# An antibody against archaeal holo-[acyl-carrier-protein] synthase

A single lysine stood out on one strand of our target, an archaeal holo-[acyl-carrier-protein] synthase. Both chains of our starting antibody fragment reached it, one by packing and the other by charge as well.

Target: MITIGVDIESVTRFRNIPLNENKEFYERVFTQKEIAYCTSKASPAQHFASRFCAKEACVKALLQHDPTWKLDLKHIEVRNDKHGRPSIKVVENTDIELAISMSHSLDTAIATVLATRGKK

Starting antibody: VH: EVQLVESGGGLVRPGRSLRLSCTVSGFTFSKYSMSWVRQAPGKGLEWISFIRRKSQGGTKEYAASVKGRFTISRDDSKNIAYLQMNSLKTEDTAVYYCTRLLQITTPDYTVYVIEVWGQGTTVTVSS VL: DIQMTQSPSSLSASVGDRVTITCRTSQDIDDDLAWYQQKPGKAPKLLIFDATRLQTGVPSRFSGSGSGTVFTLTISSLQPEDFAAYYCQQYDRTPFTFGQGTRLEIK

A model of the two together, with the target as the first chain:
């Protein structure tokens, strides 16, 4: 069974809640690696919005496989490889494989997650 | 609330066998992979075996030091993990810890972190 | 097998000090590294996994850094309860291996 999660988010929302004034929110939602990555970029808000979208899309896709899961956004970590390709690392006892695609404009971020039950 | 309680340790002579049990509570056992780690007196830690949860095939892995002599197993209906230790050697003298594994999954691979430790049970192999 | 080497093997420090323990690996393990604390007569306790992620319930004075072959554990302001042995451990591939340990003592 393949499930799909999609999320869309305002980049402006993240511009309006800067990290230095909203530390508890950011530390609850994002890992230290994610915060370091995003703050190293010229437009941190775009990257935070994209990661938030990815986490939310992942939750939506996973809950369709098991609606009883209690999923913590911090346990869903977005990483980028050497080529900038995003991937998801999940701290959860699951057999679900995830694939992600992400995009953004100046004002909007979107993420799509496919979730499939892997063999074994 | 999560508890791992080892039992079955004791004093045995070389060449004999012991079975260790790990009784778990406070979580859904069938959803977790489990492992055993030992610590010889005054020494560091040595991973010796793990068993994957049944949804991942229930497969088993062993350190070279115990392969062929030790067998890990689990009974999900009783919430017990086991370590059968045959052909014991004096080098097997240690505190044995049952551990619960935390899974981390990426698109390319899955790894296991030792998350929760039991209190340990002591095995002494001596003539 | 991946060999794990910790430094220092032991150190003495005072309450309030910043301490750093280093773990070096014989092969690249990405960020598949954990840190454990073990007090005398007790089982080890997970502090950090994935090189930098703090386990739930662990005080924020503990932090981890590094990737590849060099990793550090830092205690930003040492407390009396931080007396323990500390171990790094790789879980990138079997056999899972531990560092030889670092004993932290209060002066």

That lysine was K89. The heavy chain's CDR-H3 loop ran along its strand toward the loop at N93 to D95, while light-chain aspartates faced K33, R79 and K89. H: and L: mark the antibody's heavy and light chains, each numbered sequentially, and unprefixed residues belong to the target.

Every structure and every effect on binding here was a model's prediction, never a measurement. We compared each candidate with the parent, the best design up to that point.

## 1. H:R53->A

This candidate was less likely to bind, by the model. In CDR-H2, the arginine had packed against N93 and formed a salt bridge with D95. Alanine offers neither the reach nor the charge, which may explain why no reliable pose emerged.

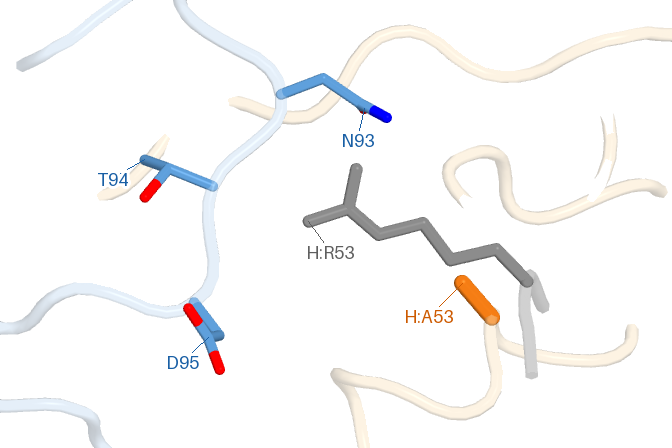
H:R53->A near N93, T94 and D95, with the old side chain gray, the new one orange and target residues blue. Here and below, any dashes link polar atoms that lie close in one sampled model; the text goes by what most predictions agree on, which may be fewer bonds.

## 2. L:D50->I

The predicted chance of binding fell sharply, and the pose became uncertain. This CDR-L2 aspartate had formed salt bridges with K33 and K89, despite the like charge of nearby E77. Isoleucine presumably left those lysines short of a partner.

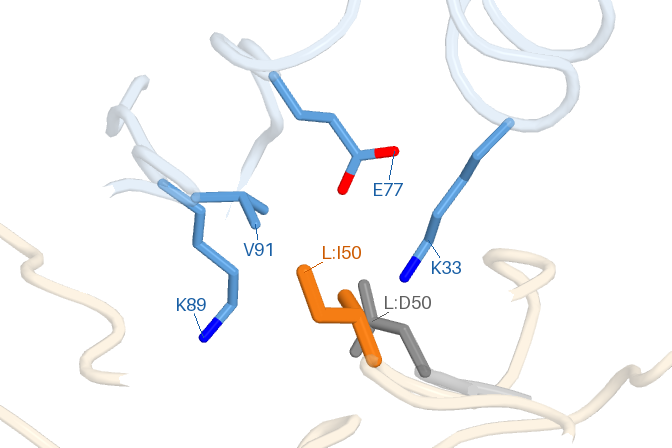
L:D50->I near K33, E77, K89 and V91.

## 3. H:Q103->E and L:F49->G

Together these made binding far less likely, by the model, with no dependable pose. The CDR-H3 glutamine had hydrogen-bonded along E92, N93 and T94, and the framework phenylalanine had rested on V91. Glutamate brought negative charge to an acidic stretch and glycine removed a packing surface, so either could have been responsible.

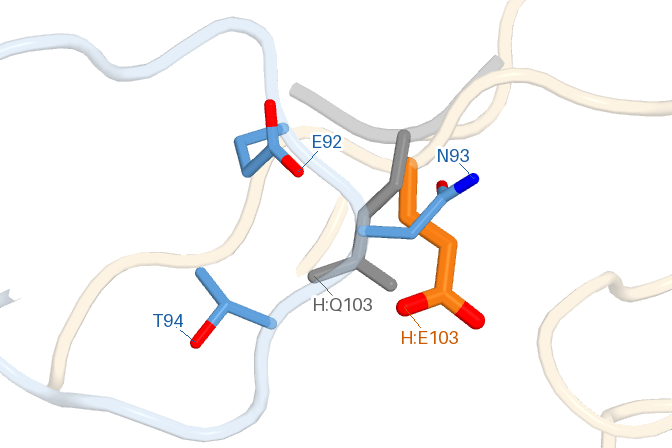
H:Q103->E near E92, N93 and T94, with the variant laid onto the parent's pose.

## 4. L:D50->F

The model judged this candidate much less likely to bind and could not place it confidently. Like isoleucine, an aromatic ring cannot replace the salt bridges to K33 and K89, pointing again to the lost charge.

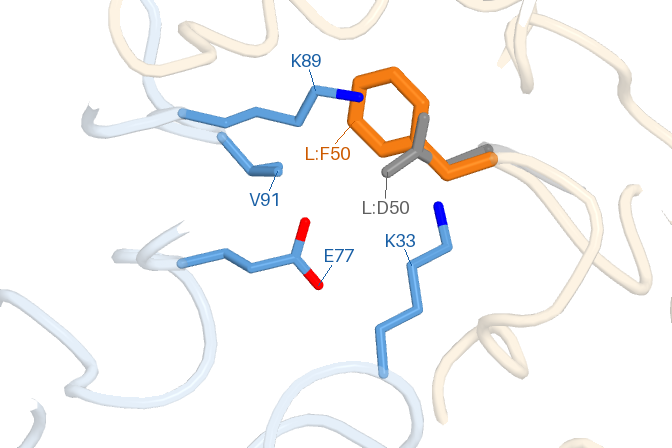
L:D50->F near K33, E77, K89 and V91, with the variant laid onto the parent's pose.

## 5. H:T105->K and L:F49->L

This pair was more likely to bind, by the model, and became the parent. In CDR-H3, the threonine had made a backbone hydrogen bond with V90. The lysine instead lay against D95 and E97 and formed a salt bridge with E97, a natural match for that acidic patch.

The leucine only grazed V91, where phenylalanine had packed, and L:D50 lost its bridge to K33. The new charge pair may have outweighed these losses, but neither mutation was tested alone.

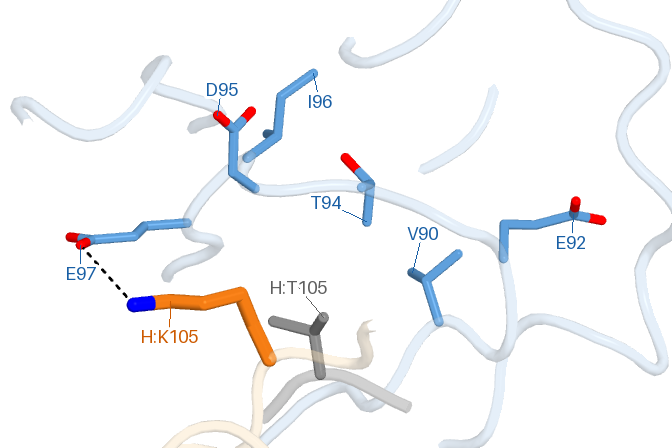
H:T105->K near V90, D95 and E97.

## 6. H:Y32->I and L:D30->S

Binding became more likely in the model, and both mutations were carried forward. In CDR-H1, isoleucine packed on N93 as tyrosine had. In CDR-L1, serine gave up the aspartate's salt bridge with R79 and found no stable partner.

Those contacts hardly explained a gain. A better-seated heavy chain might, since H:R53 and H:Q103 gained hydrogen bonds to the backbones of T94 and E92, although H:K31 lost one to N93.

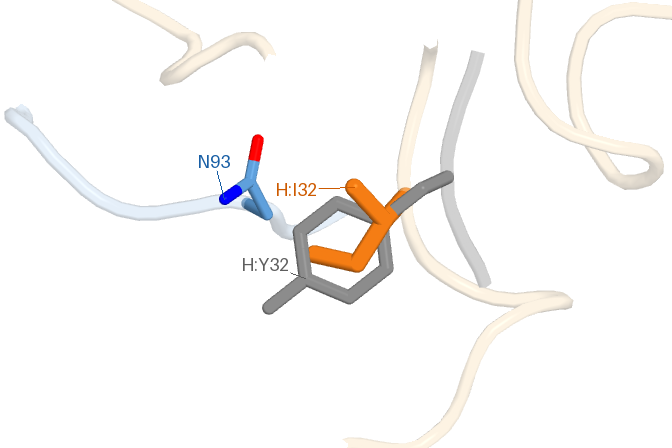
H:Y32->I beside N93.

## 7. H:Q103->R and L:D31->T

By the model, this candidate was far less likely to bind, and its placement was unreliable. The glutamine had been bonded to the backbone of E92 and T94, while the CDR-L1 aspartate had paired with K33, R79 and K89. Both sets of contacts were at risk, so this candidate could not separate the causes.

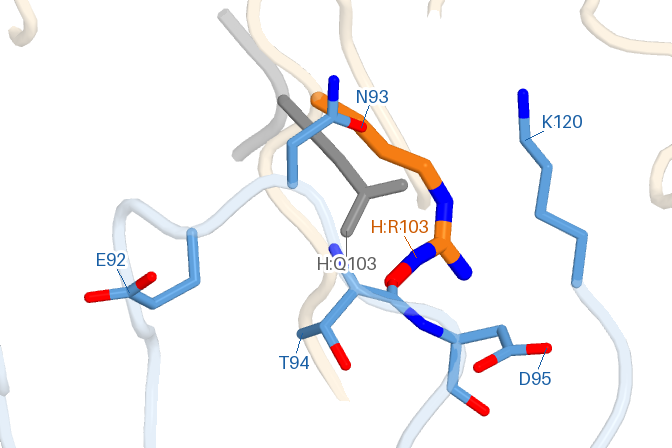
H:Q103->R near E92, N93, T94 and D95.

## 8. H:I104->Y

Here the modelled likelihood of binding dropped steeply. The CDR-H3 isoleucine had packed on K89 and V91, whereas tyrosine lay on V90 and V91. Next door, H:Q103 lost its hydrogen bonds to E92 and its packing on N93. The larger ring seemed to push the loop out of position.

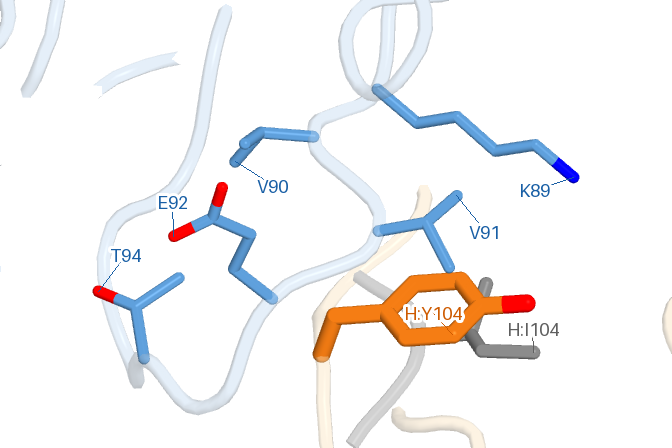
H:I104->Y near K89, V90 and V91, with the parent laid onto the new pose.

## 9. H:P107->L

Leucine left the antibody much less likely to bind, by the model, and without a trustworthy pose. The proline had packed on S87. Because its ring restricts the backbone, it may also have held CDR-H3 in shape.

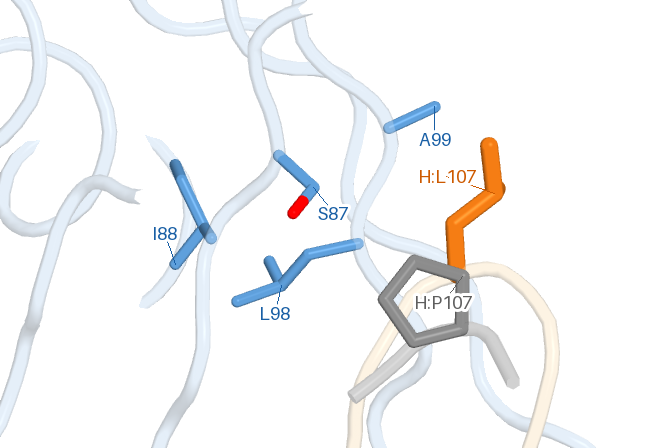
H:P107->L near S87 and I88.

## 10. H:Q103->R

On its own, this mutation made binding far less likely in the model and left the pose unresolved. It was therefore sufficient for the kind of loss seen in candidate 7. Although E92 and D95 are acidic, glutamine's compact amide apparently suited the backbone here better than a long, charged side chain.

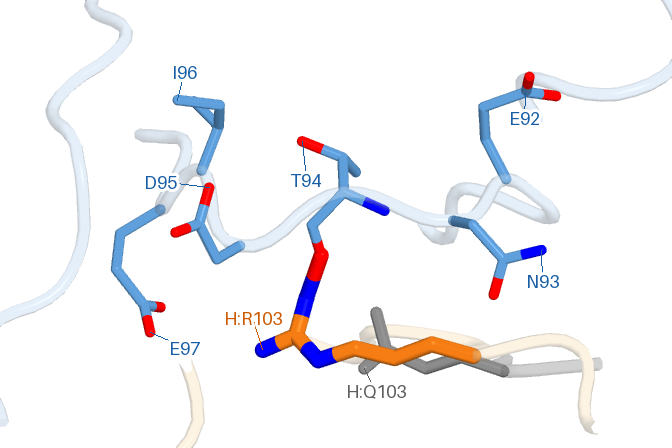
H:Q103->R near E92, N93, T94, D95 and E97.

## 11. H:R53->H and L:L49->V

The model rated this pair far less likely to bind and gave no firm pose. The arginine had reached D95 and the backbone of T94, while the leucine had only brushed V91. Histidine, shorter and mostly neutral, was the likelier cause given the alanine result, though valine may have contributed.

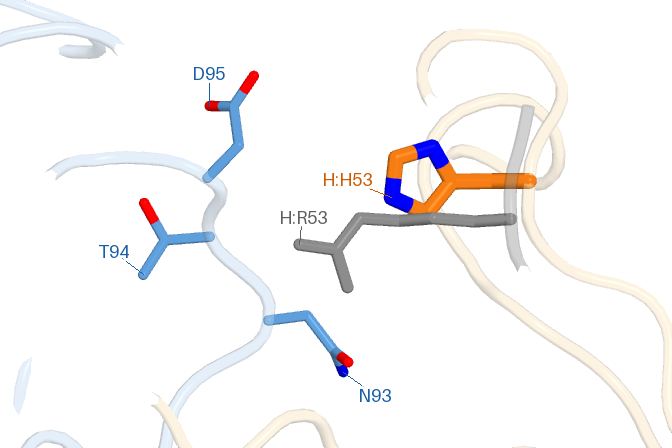
H:R53->H near N93, T94 and D95.

## 12. L:R53->L

This candidate was more likely to bind, by the model, and took over as the parent. The CDR-L2 arginine had formed a salt bridge with E77 and a hydrogen bond to the backbone of K74. Leucine gave up both and packed on K74. Perhaps a nonpolar contact with the lysine's hydrocarbon stem was worth more than another positive charge in a lysine-rich area.

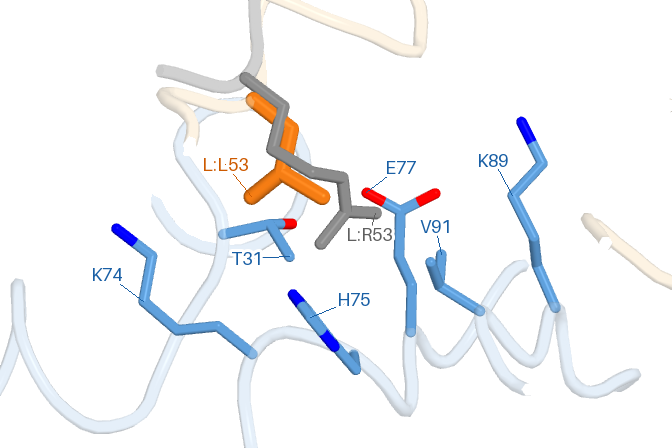
L:R53->L near K74, H75 and E77.

## 13. L:D31->E

Glutamate left the antibody about as likely to bind, by the model, and the parent stayed. In this parent, the aspartate packed on K33 and formed a salt bridge with it. The longer acid kept the packing but paired with R79, apparently an even trade.

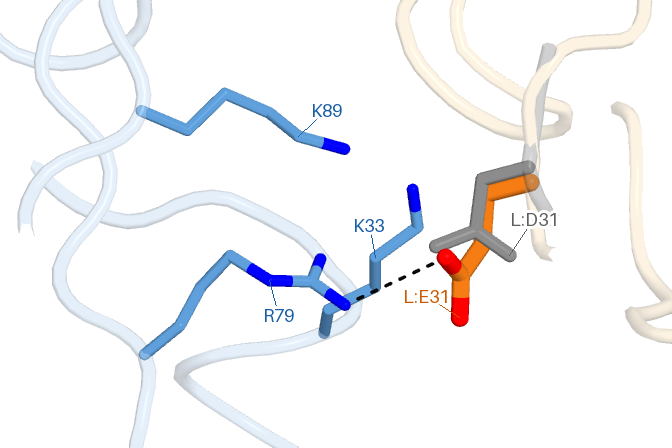
L:D31->E near K33, R79 and K89.

## 14. H:T110->S and H:I114->M

With these two, predicted binding became less likely. Neither CDR-H3 position held a steady target contact before or after. Yet H:Q103 lost a hydrogen bond to E92 and L:D50 lost one to K33, while L:L53 gained packing on H75. Any effect was probably indirect, through the shape of the loop.

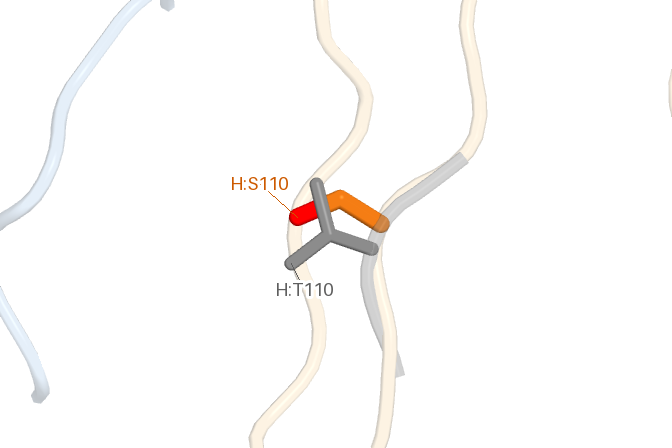
H:T110->S, with no target residue close enough to be drawn.

## 15. L:D50->L and L:L53->I

This combination was far less likely to bind, by the model, and had no convincing pose. It removed the aspartate's bridges to K33 and K89 and reshaped the side chain resting on K74. The earlier L:D50 mutations made the lost acid the main suspect, leaving the effect of L:I53 unknown.

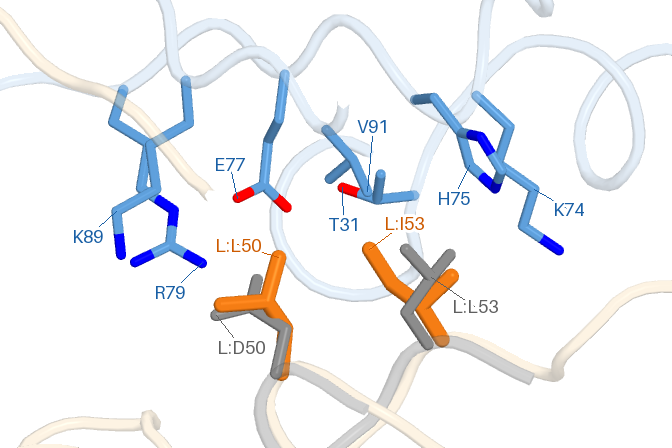
L:D50->L and L:L53->I near K74, E77, R79 and K89.

## 16. H:T106->V and L:D31->G

The model found binding much less likely. In CDR-H3, valine packed on K89 as threonine had, but the light-chain glycine lost the salt bridge with K33 and scarcely reached it. Hydrogen bonds from H:Q103 to E92 and from L:D50 to K33 also disappeared. The missing acid offered a plausible explanation, though valine was not cleared.

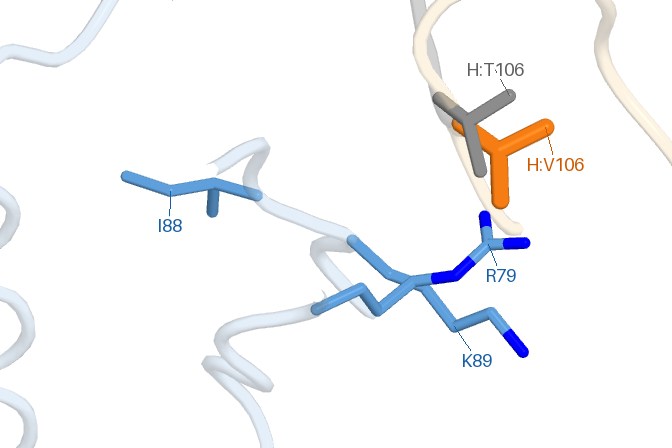
H:T106->V near R79, I88 and K89.

## The resulting design

Candidate 12 was the best overall, carrying H:Y32->I, H:T105->K, L:D30->S, L:F49->L and L:R53->L. By the model, it was far more likely to bind than the starting antibody, and its interface was confidently predicted.

Final antibody: VH: EVQLVESGGGLVRPGRSLRLSCTVSGFTFSKISMSWVRQAPGKGLEWISFIRRKSQGGTKEYAASVKGRFTISRDDSKNIAYLQMNSLKTEDTAVYYCTRLLQIKTPDYTVYVIEVWGQGTTVTVSS VL: DIQMTQSPSSLSASVGDRVTITCRTSQDISDDLAWYQQKPGKAPKLLILDATLLQTGVPSRFSGSGSGTVFTLTISSLQPEDFAAYYCQQYDRTPFTFGQGTRLEIK

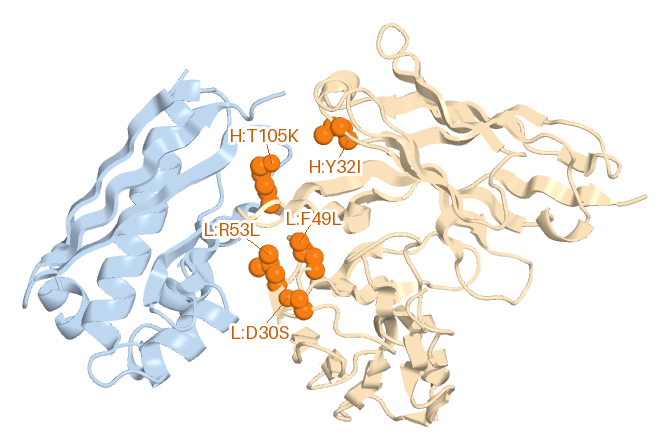
The final complex, with the target pale blue, the antibody pale orange and side chains that differ from the start as orange spheres.

## What this target wanted

The predictions favored a CDR-H3 fitted closely along S87 to T94, pairing backbone to backbone with V90 and E92. That meant glutamine at H:103 for hydrogen bonds, isoleucine at H:104 against K89 and V91, and proline at H:107 on S87. Lysine at H:105 arrived with a second mutation, and in the final design it packed on E97 without the earlier salt bridge.

On either side, the predictions favored selected charge pairs: arginine at H:53 for D95, aspartate at L:50 for K33 and K89, and probably either acid at L:31. Not every salt bridge was needed, since L:30 could go without one and L:53 did better as a leucine against K74.

The changes to avoid, by the model, were hydrophobic residues at L:50, a shortened H:53, arginine at H:103, a bulky ring at H:104 and leucine at H:107. Even CDR-H3 residues with no steady target contact called for caution.